Designing an antibody Fv against a TfoX N-terminal domain protein

The target is a TfoX N-terminal domain-containing protein from Chloroflexota, possibly a single domain of it.

Target sequence: MIQRTQYRRKAVAKEEASKANRKWRPAPDELVRTFEQALQQLPEATRRKMFGYPCAFAGGHMFTGIHQESMFLRLSDEDRAAFLELDGASRFEPSPGRVMHEYVVVPEAMLGSEEQLDLWFQKAFAYAKSLPPKPPKKRRSKRAR

Starting Fv: VH: QVQLQESGAEVMKPGASVKISCKATGYTSTDSETEWMKQRPGGGLEYIGEISISNGETYYNEKFKGKATFTADTSSNTAYMQLSSLTSEDSAVYYCARYEGFTRYWGQGTTLTVSS VL: DIELTQSPATLSVTPGDSVSLSCRASQSVEFFLHWYQQKSHEPPRLLIKYIDTLASGIPSRFSGSGSGTDFTLSINSVETEDFGMYFCGQALSPSITFGGGTKLEIK

Folding the sequences together gives this model.
Amino acid sequence: MIQRTQYRRKAVAKEEASKANRKWRPAPDELVRTFEQALQQLPEATRRKMFGYPCAFAGGHMFTGIHQESMFLRLSDEDRAAFLELDGASRFEPSPGRVMHEYVVVPEAMLGSEEQLDLWFQKAFAYAKSLPPKPPKKRRSKRAR
Amino acid sequence: QVQLQESGAEVMKPGASVKISCKATGYTSTDSETEWMKQRPGGGLEYIGEISISNGETYYNEKFKGKATFTADTSSNTAYMQLSSLTSEDSAVYYCARYEGFTRYWGQGTTLTVSS
Amino acid sequence: DIELTQSPATLSVTPGDSVSLSCRASQSVEFFLHWYQQKSHEPPRLLIKYIDTLASGIPSRFSGSGSGTDFTLSINSVETEDFGMYFCGQALSPSITFGGGTKLEIK
Repeated sequence: MIQRTQYRRKAVAKEEASKANRKWRPAPDELVRTFEQALQQLPEATRRKMFGYPCAFAGGHMFTGIHQESMFLRLSDEDRAAFLELDGASRFEPSPGRVMHEYVVVPEAMLGSEEQLDLWFQKAFAYAKSLPPKPPKKRRSKRAR
Repeated sequence: QVQLQESGAEVMKPGASVKISCKATGYTSTDSETEWMKQRPGGGLEYIGEISISNGETYYNEKFKGKATFTADTSSNTAYMQLSSLTSEDSAVYYCARYEGFTRYWGQGTTLTVSS
Repeated sequence: DIELTQSPATLSVTPGDSVSLSCRASQSVEFFLHWYQQKSHEPPRLLIKYIDTLASGIPSRFSGSGSGTDFTLSINSVETEDFGMYFCGQALSPSITFGGGTKLEIK
């Protein structure tokens, strides 16, 4: 009885400390490898790192990246509606209450499907390419592969 | 111990060229880019661009095309930035930066003074 | 380019005061807005990433807020070690841009 009570208090305290601290956590190595593999299909994408997490741009617009343990995609309204019908799909909410309207999180099941991931990466890339340049009239440099 | 070491301060005349080096030691990653930043006195940072030491691929901020040229020496793990046709507007501190894992390490900065 | 305008340019305070620093973007930077501290003769130090997430090792007296184009860095009860320059930076575009900075100085 005493041991279970101490265990529950310890577990609750650990969870609350983790929430209150909001510590920066490294992305899983497998998630990073999956992301990089999906980008091989898009040699025109510009790759960057943001605090050690990979992300990618097309036409000056970010369309995908990793935030902590999540892979996100930026999609058109139509593609986003279709994506959100998938099991486990969700909107990207990088911090509590901060929902990023145009972005979705890739569900765990899709991370195991190279074909589906490639399809949705291509849709996100196409959407970014369709947007007005940022900033206007800028000349492009050589793209990363 | 991860470190970026930049070349020393430079005093140059207008019209000259200068090459700033950024040597990395203690890095285990080979796929991170070396980023270059400019900071004029009392001003904010400007991103110049970046180079991958492993494959030589570059990206330049449009504002610095024709001004900055990046090269790298993989064997010495050193990135270089050349600034050409120097003017007084190029007087600034220049930083290199590079990730090791999730930490961005910075060089100590290279002060460039362009005076007639 | 996405321009970031910081205000005020200089903020003179006494240790223990609470302050707010403003950053306004010329267009939405979504959540890709970060705050940096820079001491004299040092490279910048990351304070806050993604609008409101404290970087590792940063004291809880620092906080960030805002959305879209209007962002605020708050320092609750300024300490003597907090004096220096503060920059916002955006990473929504592939060419990162920074604000002109706010100097926090002792009154």

The site centres on a strand and loop running from Thr46 to Tyr53, with Trp24, Arg98 and Met100 among the surrounding residues. Binder residues are labelled VH or VL and numbered sequentially along each chain; unlabelled residues are the target's. Nothing here is measured in a laboratory: structures and outcomes alike are computed. Each candidate is compared with the template, the best design so far.

1. VL Ser93, in CDR-L3, grazes Phe57 and Gly60. Is VL S93W a help, a hindrance or neither for binding? Prediction: a hindrance, so the template stays. The candidate cannot be placed reliably on the target. The indole may be too bulky here, though there are no contacts to confirm it.

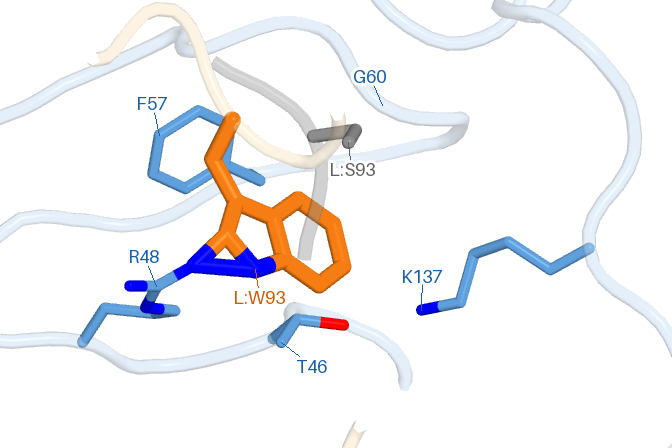
VL S93W is shown with the old side chain in gray, the new one in orange, and target Thr46, Arg48, Phe57 and Gly60 in blue. Dashes in these pictures mark polar contacts in a single prediction; the description keeps to bonds found in a majority of the models.

2. VL Ser28, in CDR-L1, has no lasting contact with the target. Does VL S28V make binding tighter, looser or the same? Prediction: about the same, and serine stays. Valine also makes no steady contact, which probably explains the tie. Elsewhere, VL Glu30 loses Tyr103 and VH Phe102 trades Gly52 for Trp24.

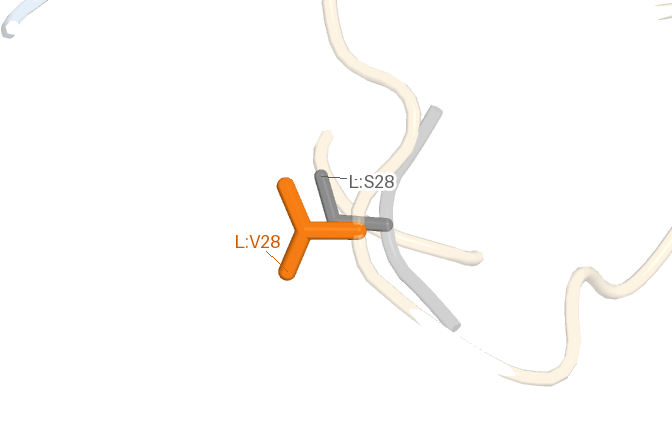
VL S28V has no target residue near enough to draw.

3. VH Glu50, in CDR-H2, lies against Arg48 and forms a salt bridge with it. If built, would VH E50Q beat the template? Prediction: probably not; they would be even, and glutamate stays. Glutamine still touches Arg48 and hydrogen-bonds to it and to the Arg47 backbone. These neutral bonds seem to compensate for the lost charge pair.

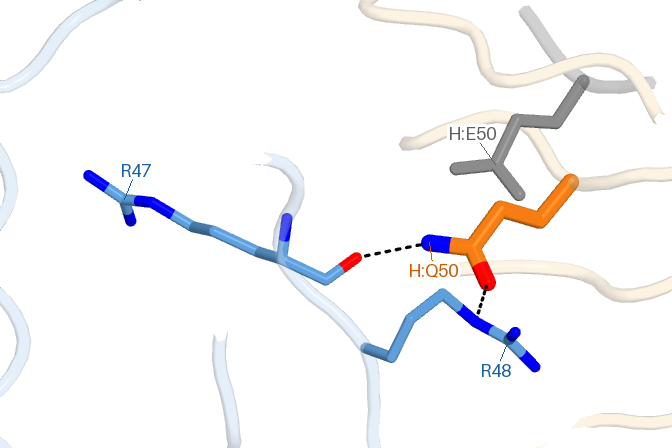
VH E50Q appears beside target Arg47 and Arg48.

4. VH Ser32, in CDR-H1, only brushes Lys49. Does VH S32R help, hinder or do neither? Prediction: it hinders greatly and is dropped. No dependable binding arrangement emerges. A plausible cause is repulsion between the long, positive arginine and Lys49.

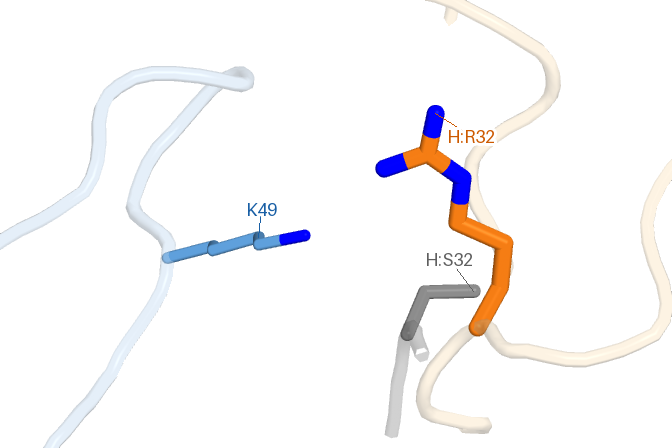
VH S32R appears beside target Lys49.

5. VL Asp52, in CDR-L2, forms a salt bridge with Arg98. What is your verdict on VL D52H: tighter, looser or the same? Prediction: far looser, so aspartate stays. The modelled complex is too uncertain to show new contacts. Histidine is mostly neutral and presumably cannot replace the carboxylate as a partner for arginine.

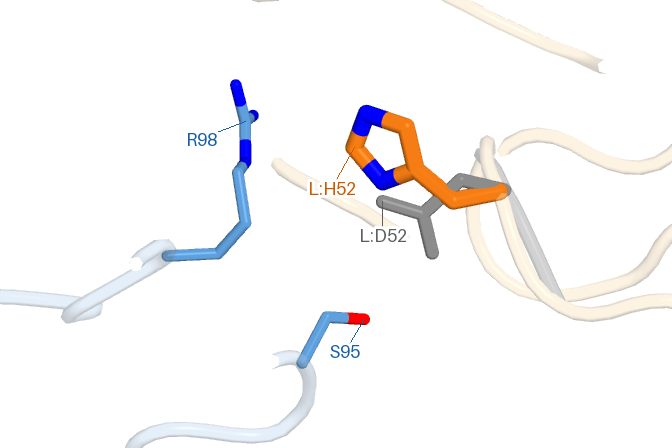
VL D52H is shown with target Ser95 and Arg98.

6. VL Ile51, in CDR-L2, rests against Arg98. Would VL I51K bind better than the template? Prediction: probably not; it would fall far short, and isoleucine stays. This candidate has no trustworthy placement. Lysine likely turns a nonpolar support for Arg98 into a source of repulsion.

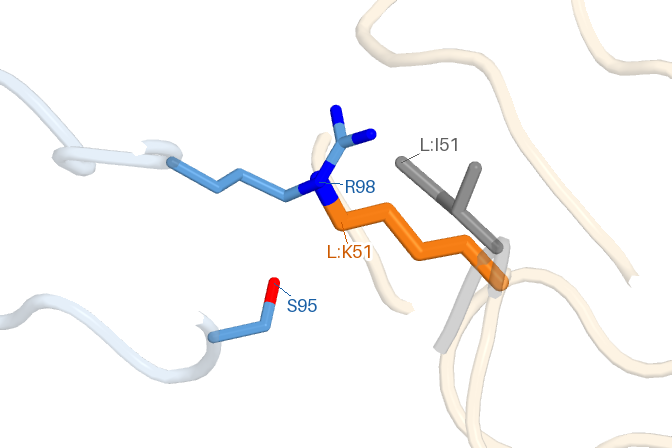
VL I51K is laid onto the template's pose, with target Ser95 and Arg98.

7. VH Tyr99, in CDR-H3, contacts Lys49, Phe51 and Gly52 and hydrogen-bonds to the Phe51 backbone. Is VH Y99E a help, a hindrance or neither? Prediction: a help, and this becomes the template. Glutamate touches Phe51 and hydrogen-bonds to the backbone of both Phe51 and Gly52. The Fv shifts, bringing VH Phe102 onto Trp24 and Arg25 and letting VL Tyr50 bond to the Met50 backbone, while some contacts with Thr46, Arg48 and Tyr103 lapse. Carboxylates readily accept bonds from backbone amides, so glutamate may suit this loop better than a ring does.

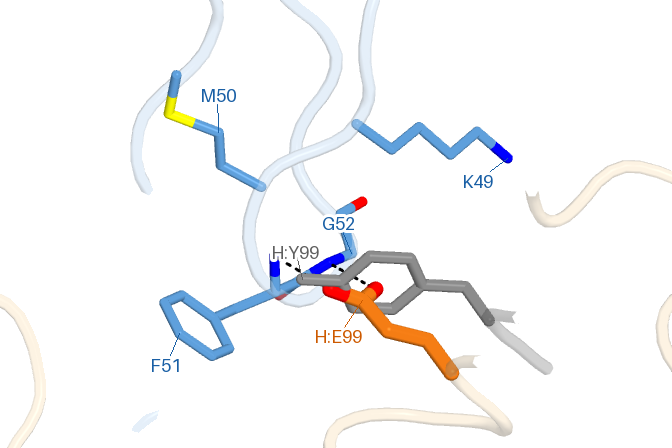
VH Y99E is shown with target Lys49, Met50, Phe51 and Gly52.

8. In this template, VH Ser32 has no steady target contact. Is binding with VH S32D tighter, looser or the same? Prediction: tighter, and the substitution is carried forward. Aspartate has no steady partner either, so direct contact does not explain the gain. VH Glu50 and VH Tyr59 do settle against Arg48, the latter also against Thr46. Longer-range attraction to the basic strand may contribute, which would fit arginine's poor result here.

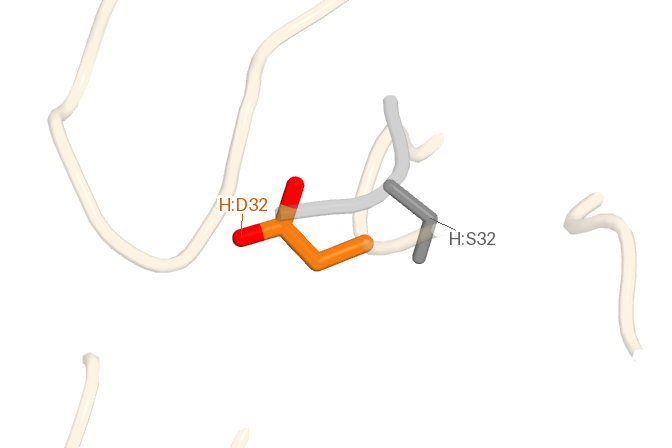
VH S32D has no target residue within drawing distance.

9. VL Tyr50, in CDR-L2, sits among Trp24, Met50, Phe51 and His67. Assuming VL Y50L were built, would it beat the template? Prediction: probably not; it would trail by a wide margin, so tyrosine stays. Leucine touches Tyr53 instead, the Fv moves, and VH Glu50 loses its salt bridge to Arg48 as other contacts form elsewhere. The broad aromatic ring probably fills this patch in a way that branched leucine cannot.

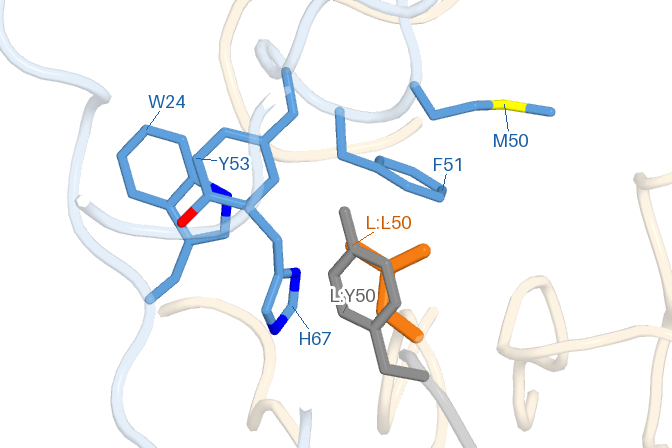
VL Y50L is shown with target Trp24, Met50, Phe51, Tyr53 and His67.

10. VH Ser52, in CDR-H2, makes no persistent contact. Would you call VH S52W a help, a hindrance or neither? Prediction: a help, and it joins the template. Tryptophan lies against Arg47 and Arg48. VH Asp32 now forms a salt bridge with Lys49, while VH Asp31 switches from Lys49 to Arg47. An indole offers arginines a flat, electron-rich face, which apparently outweighs the packing that VH Glu50 and VH Tyr59 lose on Arg48.

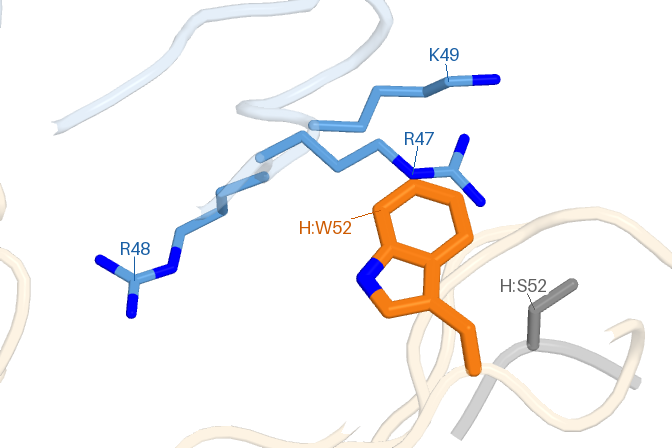
VH S52W appears beside target Arg47, Arg48 and Lys49.

11. VL Ala91, in CDR-L3, touches Met50. Does VL A91W give tighter, looser or unchanged binding? Prediction: looser, so alanine stays. Tryptophan reaches Arg48, Met50 and Phe51, while VH Asp32 loses its packing against Lys49. The contacts do not clearly explain the decline, though crowding in the middle of the interface is possible.

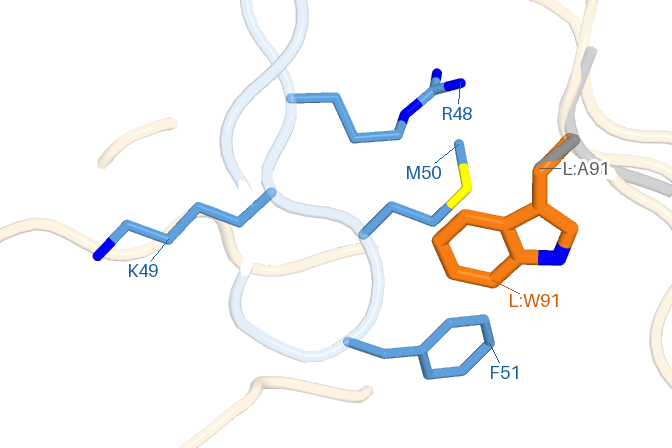
VL A91W is shown with target Arg48, Lys49, Met50 and Phe51.

12. VH Asp32 rests against Lys49 and pairs with its charge. Would VH D32Y outdo the template? Prediction: probably not; it would be far weaker, and aspartate stays. No reliable complex is found. Tyrosine removes the charge and adds bulk, so the results at this position together suggest a preference for a small acid.

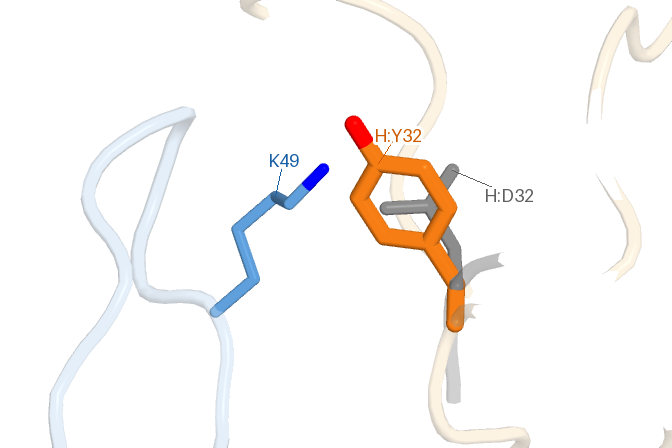
VH D32Y is laid onto the template's pose, with target Lys49.

13. VL Pro94, in CDR-L3, contacts Phe57 and Gly60, and its backbone hydrogen-bonds to Arg48. Does VL P94K help, hinder or do neither? Prediction: it helps and is carried forward. Lysine keeps those interactions, adds packing against Thr46 and Arg48, and hydrogen-bonds to the Arg47 backbone. Its own backbone also bonds with that of Gly60, perhaps through the amide hydrogen that proline lacks. These gains seem to outweigh having a positive charge near Arg48.

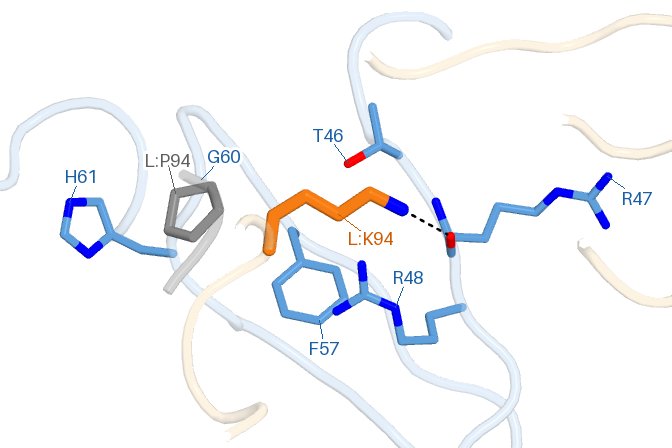
VL P94K is shown with target Thr46, Arg47, Arg48, Phe57 and Gly60.

14. VH Glu50 holds a salt bridge to Arg48. What is your verdict on VH E50W: tighter, looser or the same? Prediction: far looser, so glutamate stays. Tryptophan lies against Thr46 and Arg48. Arg48 gains a salt bridge with VH Glu33 but also sits near the positive VH Arg104, and VH Glu57 loses its bridge to Arg47. Since glutamine is tolerated in an earlier template, bulk and lost polar bonding are likelier causes than lost charge alone.

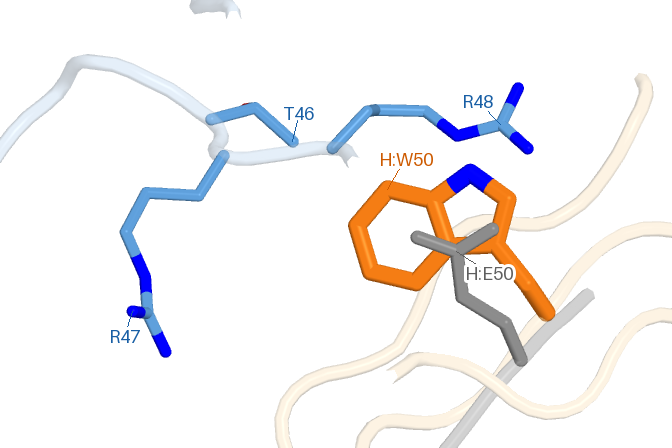
VH E50W appears beside target Thr46, Arg47 and Arg48.

15. VH Glu33, in CDR-H1, touches Arg48 and hydrogen-bonds to the Lys49 backbone. If built, would VH E33D beat the template? Prediction: probably not; they would be about level, and glutamate stays. The shorter aspartate only skims both residues, and VH Glu99 replaces VH Asp32 in packing against Lys49. The retained negative charge may be enough to preserve the attraction.

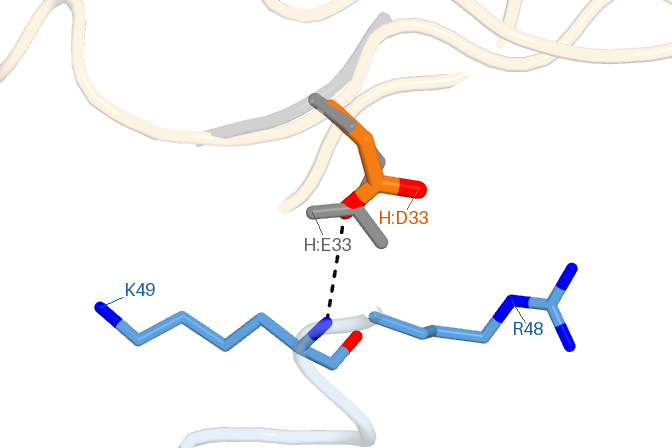
VH E33D appears beside target Arg48 and Lys49.

The best design is candidate 13, which carries VH S32D+S52W+Y99E and VL P94K. It is predicted to bind far better than the starting Fv, and its interface is modelled with confidence.

Final Fv: VH: QVQLQESGAEVMKPGASVKISCKATGYTSTDDETEWMKQRPGGGLEYIGEIWISNGETYYNEKFKGKATFTADTSSNTAYMQLSSLTSEDSAVYYCAREEGFTRYWGQGTTLTVSS VL: DIELTQSPATLSVTPGDSVSLSCRASQSVEFFLHWYQQKSHEPPRLLIKYIDTLASGIPSRFSGSGSGTDFTLSINSVETEDFGMYFCGQALSKSITFGGGTKLEIK

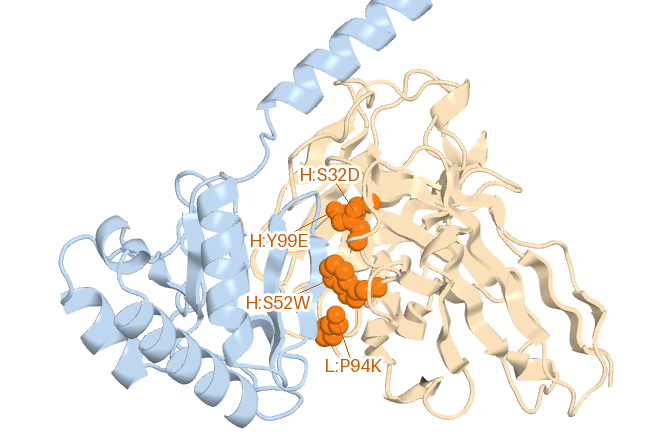
The final complex shows the target in pale blue, the Fv in pale orange, and the side chains that differ from the start as orange spheres.

Along the target's basic Arg47, Arg48 and Lys49, the predictions favor an acidic VH surface with one well-placed indole. VH Asp32 pairs with Lys49, VH Glu35 and VH Glu50 with Arg48, and VH Glu57 with Arg47, while VH Trp52 covers both arginines. Glutamine at VH 50 and aspartate at VH 33 appear tolerable. The predictions also favor residues that bond to exposed target backbone, as VH Glu99 and VL Lys94 do.

Around Trp24 and Phe51, the modelled interface uses aromatic rings from VL Tyr50 and VH Phe102, although only the former is tested by substitution. At Arg98, it favors nonpolar VL Ile51 beside acidic VL Asp52. The predictions argue against positive side chains at VH 32 or VL 51, replacing the acid at VH 32 or VL 52, losing the ring at VL 50, and placing tryptophan at VH 50, VL 91 or VL 93.